The starting design is a 112-residue nanobody directed at a UspA domain-containing protein from Bacteriovoracales. Its CDR2 lies against the target's helices, while CDR1 and CDR3 meet a loop near the target's N-terminus and CDR3 also reaches the neighboring strands. The complexes are models, and every binding outcome is a prediction drawn from them, with nothing measured.

Target sequence: MKKIVLFSQLEEESLNQLKKIGTHMNVADFEFHLVHCHKIQVYMNELSLYSYPSEEQFEEMKKATDNILKQFANEMGLKHFHVHSFLDSDPKDRCSTFLEDIDANLCVVATRGKKGLDGVFESSFANHMNKYAPCDVLALRPAK

Starting nanobody: EVQLVESGGGLVQAGGSLRLSCVASGIDLSSRFTAWYRQPPGNERDWVATILGKYTDYADSVKGRFTVSRDNAKNTLYLQMNSLEPEDTATYYCWDYYDQIWGQGTLVTVSS

This is the structural model for those sequences.
Amino acid sequence: MKKIVLFSQLEEESLNQLKKIGTHMNVADFEFHLVHCHKIQVYMNELSLYSYPSEEQFEEMKKATDNILKQFANEMGLKHFHVHSFLDSDPKDRCSTFLEDIDANLCVVATRGKKGLDGVFESSFANHMNKYAPCDVLALRPAK
Amino acid sequence: EVQLVESGGGLVQAGGSLRLSCVASGIDLSSRFTAWYRQPPGNERDWVATILGKYTDYADSVKGRFTVSRDNAKNTLYLQMNSLEPEDTATYYCWDYYDQIWGQGTLVTVSS
């Protein structure tokens, strides 16, 4: 069964764009992997270097994230799916490594137009996958 | 500059209701992964509820009593709290995932 990875940015419009994959394929025929990679953030106060989230904070974030992605997968009618939440300092690289680890056949990214407060991050991830992913890439664009 | 400002806390009798608000500036909440957390006195901050678009999720301790919602026109996240119990006493915070911004909190005290 071919493996398709859906990269979610945990943003409503990007999830709505990912739903459009059903217009390009019969979703019952594939094994889906819904992925979000949480970024480790590093900051400094006057005495110490800190990172966020901690492992404990990540486990709480993972519970909330996984449940949303499961709700999304069920709404799309996916029959064979797995949910993955990662924590890494370089989400683009971690996600590329995941594609290699599972021998993914296709990864799917959602793109946004120029509008929105987080447009830079979304463009950067989609551009990275389009250039460097170890598998075919389907970039889904906003509905008109 | 991104800011989240909570309001609506106060003193309420057990069994009562409150609606908390979180007004955002500098971001558009309509498409964001956002959540409510609470910190009971002397304890760590606990997850309460999450909203992303139409998808919501709740901690077991508040399921059926609390409802998270969003008013996109007002760029405001809400937490409707019904059937309040003394164990719900806490400072409540809203949180935005993408910018990892916390509000300053609003205190809810539930008396018996």
């Amino acid at each position: 069964m071919k493996k398709i990875v859906l990269f979610s940015q945990l943003e409503e419009e990007s999830l709505n764009q990912l739903k459009k994959i059903g217009t390009h394929m019969n979703v019952a025929d594939f094994e889906f992997h819904l992925v979000h990679c949480h970024k480790i953030q590093v900051y400094m106060n006057e005495l110490s270097l800190y990172s966020y989230p901690s492992e404990e904070q990540f486990e709480e974030m993972k519970k909330a994230t996984d449940n949303i992605l499961k709700q999304f997968a069920n709404e799309m009618g996916l029959k064979h799916f797995h949910v993955h939440s990662f924590l890494d300092s370089d989400p683009k690289d971690r996600c590329s490594t995941f594609l290699e680890d599972i021998d993914a056949n296709l990864c799917v990214v959602a793109t946004r137009g120029k509008k929105g407060l987080d447009g830079v991050f979304e463009s950067s991830f989609a551009n990275h996958m389009n250039k460097y992913a170890p598998c075919d890439v389907l970039a889904l664009r906003p509905a008109k | 500059e991104v800011q989240l400002v909570e309001s609506g806390g106060g003193l309420v009798q057990a069994g009562g209701s409150l609606r908390l608000s979180c007004v955002a500036s500098g971001i558009d909440l309509s498409s964001r992964f956002t959540a409510w957390y609470r910190q009971p006195p002397g304890n760590e901050r606990d997850w309460v509820a999450t909203i992303l678009g139409k998808y919501t999720d709740y901690a077991d301790s508040v399921k059926g009593r609390f409802t998270v919602s969003r008013d996109n026109a007002k760029n405001t996240l809400y937490l409707q709290m019904n059937s309040l119990e003394p164990e719900d006493t806490a400072t409540y915070y809203c949180w935005d995932y993408y910018d990892q911004i916390w509000g300053q909190g609003t205190l809810v005290t539930v008396s018996s």

Numbering runs sequentially along each chain and follows no antibody scheme. The binder's F33 and L52 both rest on the target's L10 and I68, and its Y55 and D57 line the target helix that carries N67, Q71 and E75. Binder S31 and Y98 contact the target loop around E11, and binder Y97 hydrogen bonds to target H36 and H38. Each mutant is compared with the reference, the best design so far, which at first is this starting sequence.

The first mutation is I27L in CDR1, where isoleucine rests against the target's L117. Predicted binding is about the same, and the reference stands. Leucine makes no steady contact with the target, which suggests that the original contact contributes little.

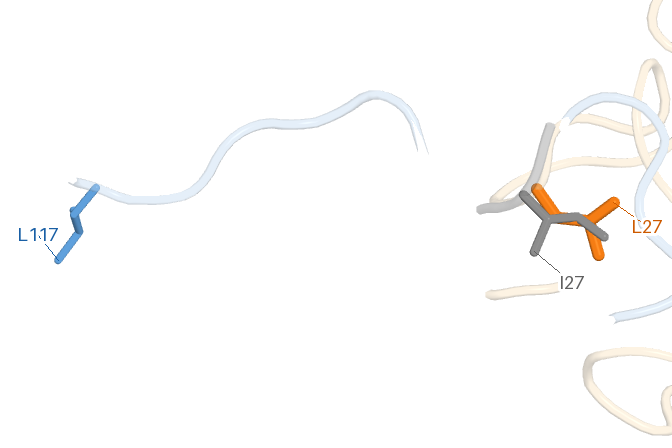
I27L beside target L117, with the old side chain in gray, the new one in orange and target residues in blue. Only one of the repeated predictions is pictured each time, with dashes for its possible hydrogen bonds; the text counts only contacts that most of the models share.

D57Q replaces a CDR2 aspartate that touches and hydrogen bonds to the target's N67. The mutant is predicted to bind more weakly and is set aside. Its pose is uncertain, so a poor fit of the longer side chain against the helix is only a guess.

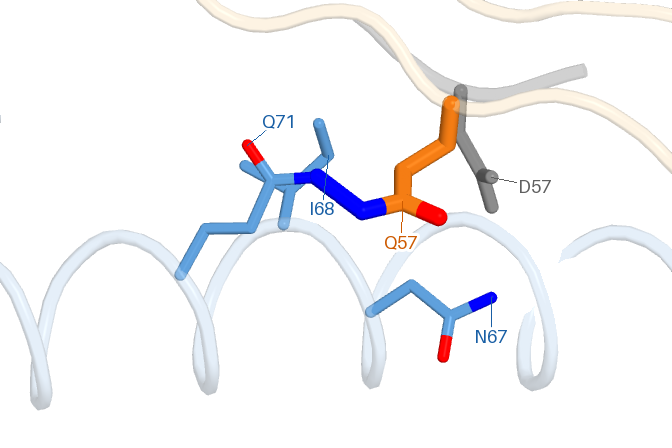
D57Q with target N67, I68 and Q71.

Y55P changes the CDR2 tyrosine that lies across the target's L15, I68, Q71, F72 and E75 and hydrogen bonds to E75. This is expected to reduce affinity sharply, so tyrosine stays. No reliable pose emerges. Proline lacks both the aromatic ring and the hydroxyl, and it may also distort the loop.

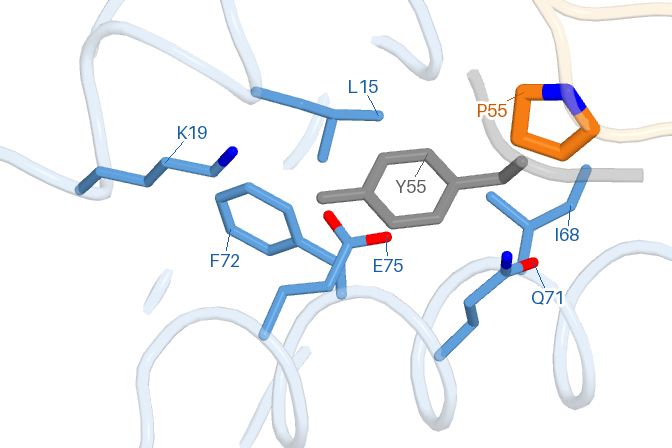
Y55P with target L15, I68, Q71, F72 and E75.

In CDR1, S31G removes a serine that hydrogen bonds to the target's E11 and also bonds backbone to backbone with E12. The mutant is predicted to bind much more tightly and becomes the reference. Glycine keeps only the backbone bond, so the contacts alone do not explain the gain. Its small size and flexibility may let the two backbones meet with less strain.

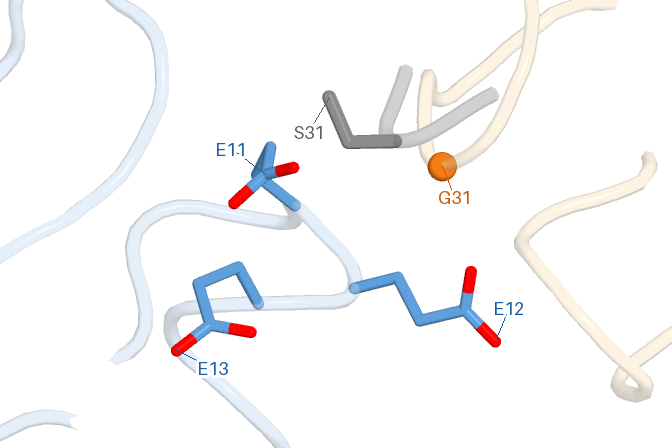
S31G with target E11, E12 and E13.

D99T alters CDR3, where the reference's aspartate leans on the target's L117 and hydrogen bonds to its backbone. It is expected neither to help nor to hurt, and is not kept. Threonine has no consistent contact, so the aspartate's interactions seem to bring little net benefit.

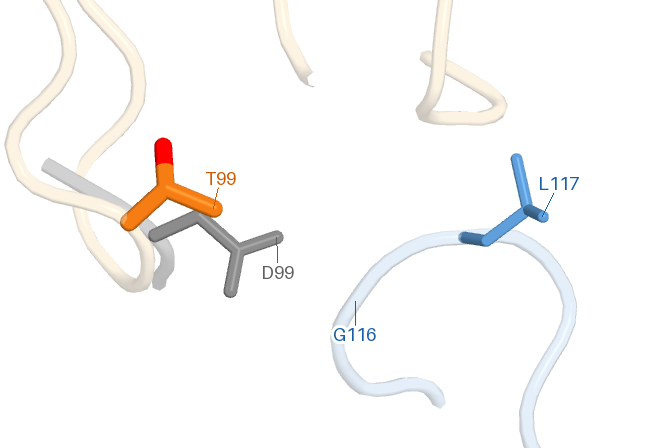
D99T with target G116 and L117.

G31N puts a side chain back on the glycine that pairs with the backbone of target E12. It underperforms in silico, and glycine stays. Asparagine keeps that pairing, touches target E11, E12 and E13, and bonds to the backbone of the latter two, while binder R70 gains a salt bridge to E12. Fitting the side chain in may cost more than these added contacts return.

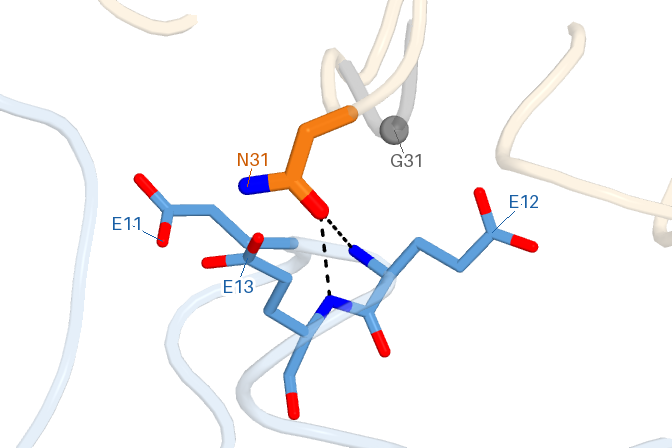
G31N with target E11, E12 and E13.

I27L is now tried in the G31 background, where the isoleucine only grazes target L117. Predicted affinity hardly moves, and the reference is unchanged. Leucine again finds no steady partner, and a new contact between binder F33 and target A64 brings no evident advantage.

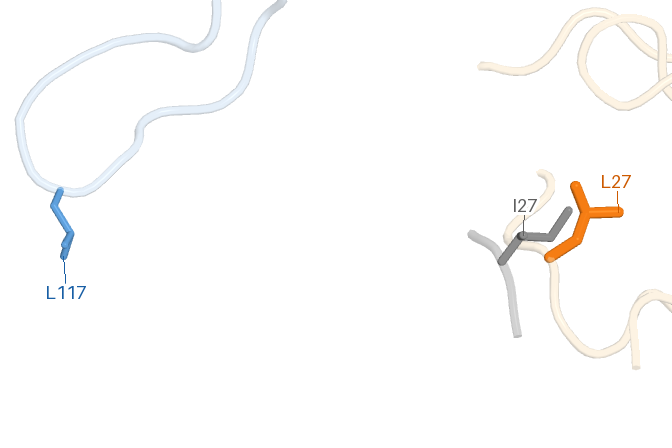
I27L in the G31 background, with target L117.

Y55G removes the side chain that, in this reference, covers target I68, Q71, F72 and E75 and hydrogen bonds to E75. Binding is predicted to be far weaker, and the mutation is dropped. The mutant cannot be placed with confidence, but glycine presumably leaves that stretch of helix uncovered.

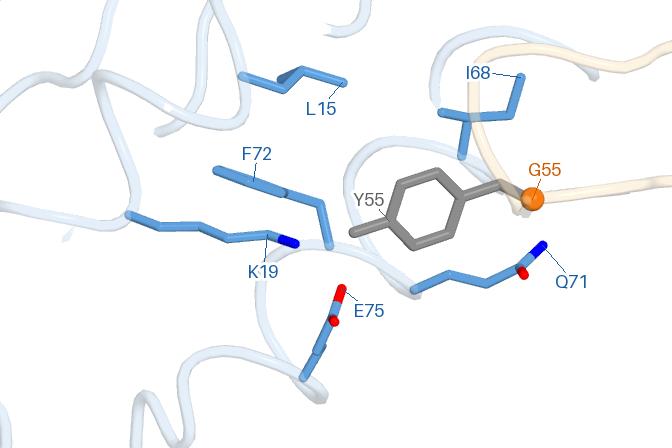
Y55G laid onto the earlier design's pose, with target I68, Q71, F72 and E75.

Y55V offers the same helical patch a small, branched hydrophobic residue in place of tyrosine. It is expected to hurt badly and is not kept. The pose is again unreliable, though the result suggests that hydrophobic character without tyrosine's reach and hydroxyl is insufficient.

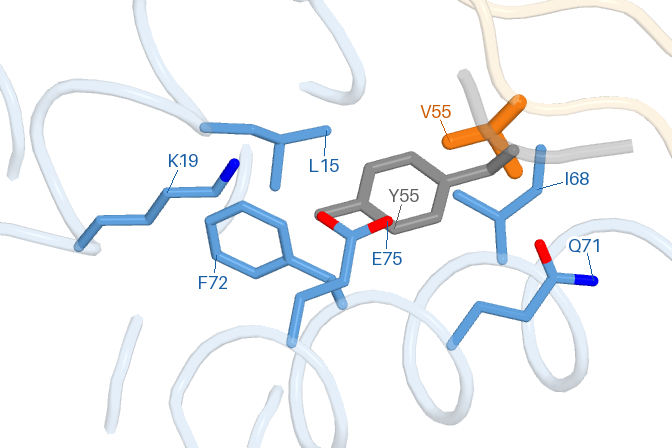
Y55V with target I68, Q71, F72 and E75.

G31V places valine where glycine makes its backbone bond to target E12. The mutant underperforms by a wide margin in silico, so glycine remains. Valine only brushes target E11 and E12, and the backbone bond is gone. A branch so near the main chain probably obstructs the close approach that glycine allows.

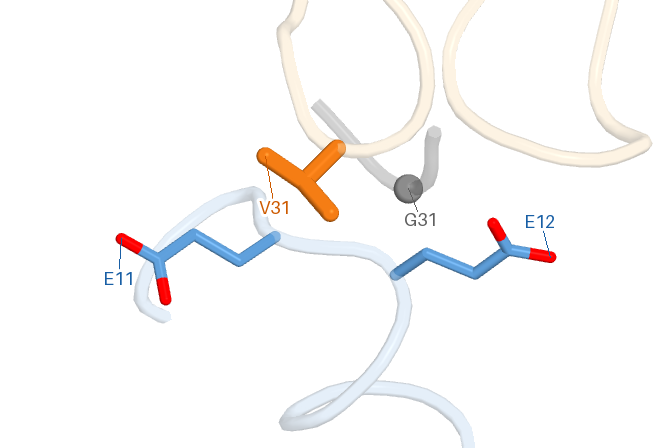
G31V with target E11 and E12.

I27V shortens the isoleucine that lightly touches target L117. No real change in affinity is expected, and isoleucine is retained. Valine makes no lasting contact, which fits a position at the margin of the interface.

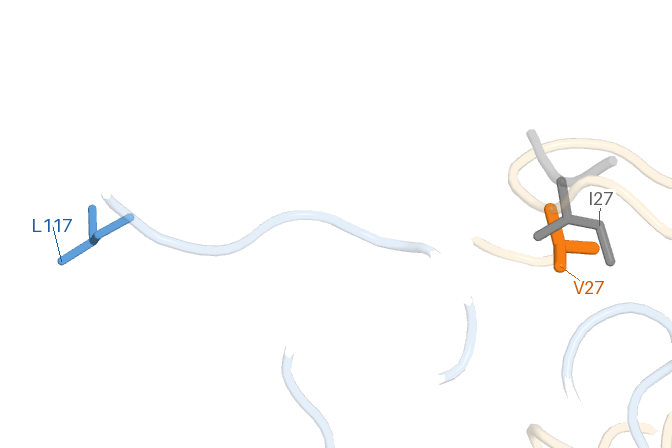
I27V with target L117.

Y55K exchanges the tyrosine lying on target I68, Q71, F72 and E75 for a long, positively charged side chain. This mutant is predicted to bind much more weakly and is discarded. Lysine could in principle pair with E75, but no trustworthy pose supports that. A flexible charged chain seems a poor substitute for the broad ring.

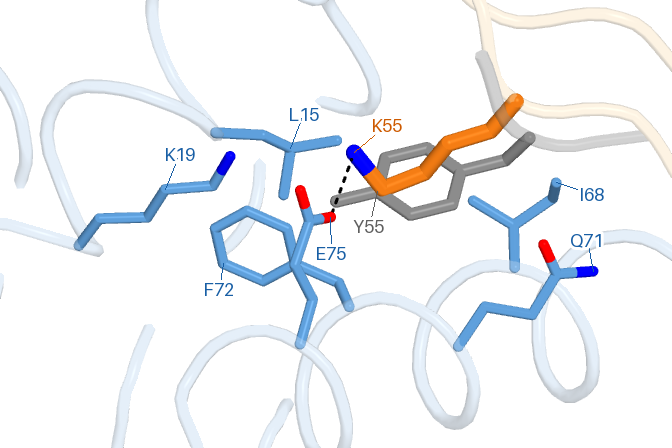
Y55K with target K19, I68, Q71, F72 and E75.

Y55N puts a small amide in place of the same ring and its hydrogen bond to target E75. It is expected to reduce affinity greatly, and the reference holds. The model settles on no clear pose. Asparagine can form hydrogen bonds, but it is probably too short to span the patch.

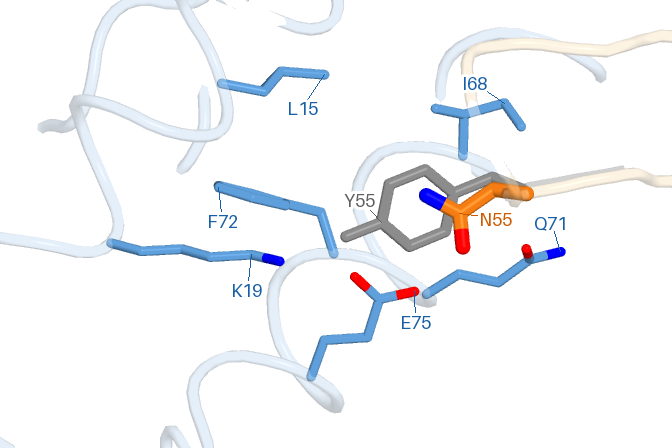
Y55N with target I68, Q71, F72 and E75.

D28E lengthens a CDR1 aspartate that forms a salt bridge with the target's K114. The two designs perform about equally in silico, so aspartate stays. Glutamate keeps the charge but holds no steady contact, suggesting that this salt bridge is worth little, as is common for pairs exposed to water.

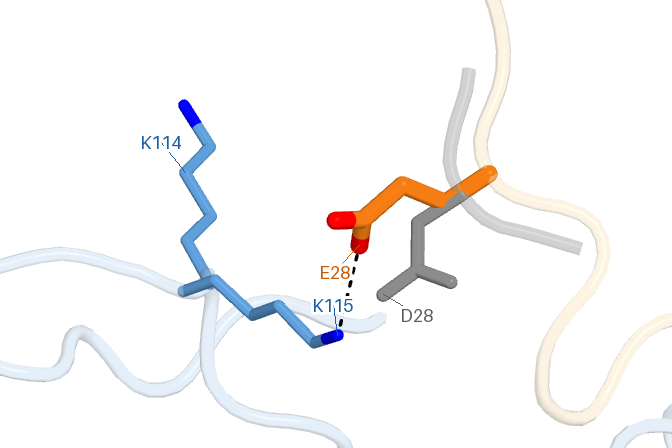
D28E with target K114 and K115.

T50K changes a CDR2 threonine that just reaches the target's A64 and I68. Much weaker binding is predicted, and the mutation is left behind. Lysine sits against A64, and binder E44 is no longer close to the like charge of target E56. Any relief from that is probably outweighed by putting a long, charged residue against a nonpolar surface.

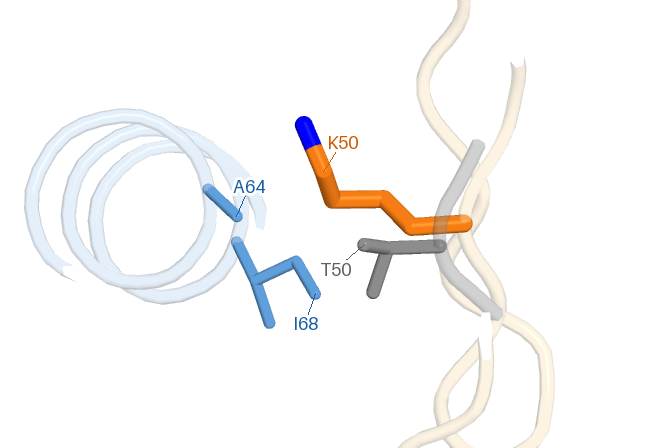
T50K with target A64 and I68.

D99L returns to the CDR3 aspartate that touches target L117 and bonds to its backbone. The mutation is expected to enhance affinity and joins S31G in the reference. Leucine gives up the hydrogen bond but still packs against L117. A nonpolar partner likely suits that target leucine better than a charge does, and the shorter threonine may have lacked the reach.

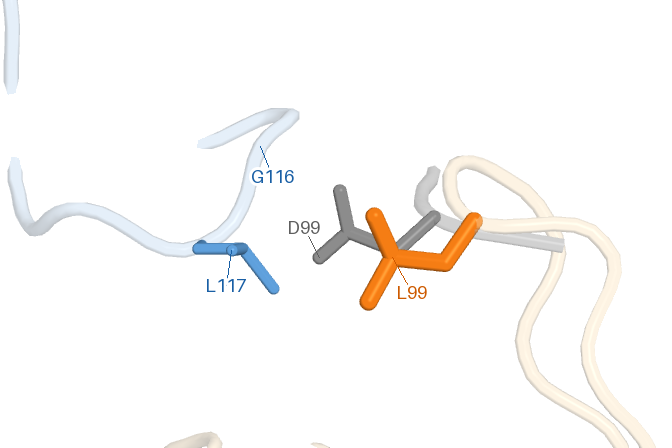
D99L with target G116 and L117.

D57T replaces the aspartate that contacts and hydrogen bonds to target N67. This mutant outperforms the reference in silico and takes its place. Threonine keeps both interactions with N67 and adds packing against target A64 and I68. Elsewhere, binder W47 gains packing and a backbone hydrogen bond with target E60, binder Y97 gains contact with target L10, and binder Y55 loses contact with target L15. A compact residue with both a hydroxyl and a methyl group plausibly matches this mixed surface better than aspartate or the longer glutamine.

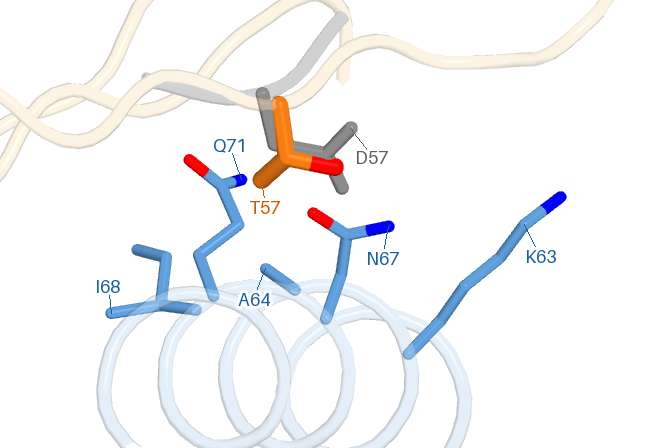
D57T with target K63, A64, N67, I68 and Q71.

Y55H substitutes a smaller, more polar ring for the tyrosine on target I68, Q71, F72 and E75. It is expected to hurt substantially and is not adopted. Histidine still touches and hydrogen bonds to E75 but loses the other partners. Binder W95 gains contact with target Y52, while binder V2 and R32 let go of the target's K115 to L117 loop. The E75 bond apparently cannot stand in for tyrosine's broad packing.

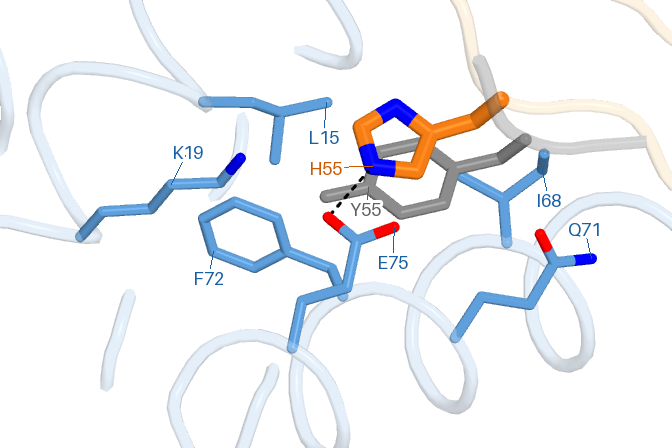
Y55H with target I68, Q71, F72 and E75.

The best design overall carries S31G, D57T and D99L. It is predicted to bind far more tightly than the starting nanobody, and its interface is modeled with confidence.

Final nanobody: EVQLVESGGGLVQAGGSLRLSCVASGIDLSGRFTAWYRQPPGNERDWVATILGKYTTYADSVKGRFTVSRDNAKNTLYLQMNSLEPEDTATYYCWDYYLQIWGQGTLVTVSS

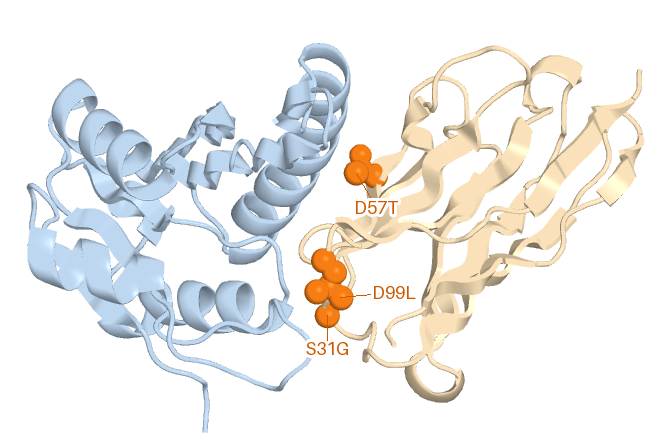
The final complex, with the target in pale blue, the binder in pale orange and the side chains that differ from the start as orange spheres.

Against this target, the predictions favor a binder that covers the helix from A64 to E75 closely. That calls for tyrosine at binder position 55, where every replacement tried is strongly disfavored, and a compact threonine at 57 that can both pack and hydrogen bond. They also favor glycine at 31, against the backbone of target E12, and a nonpolar leucine at 99, beside target L117. Binder F33, L52, Y97 and Y98 gather around target L10 in the model and appear to carry much of the remaining interface, although no mutation tests them.

Conservative changes at binder positions 27 and 28 make little predicted difference. The changes to avoid, by these predictions, are a side chain at 31, glutamine at 57, lysine at 50 and the loss of the tyrosine at 55.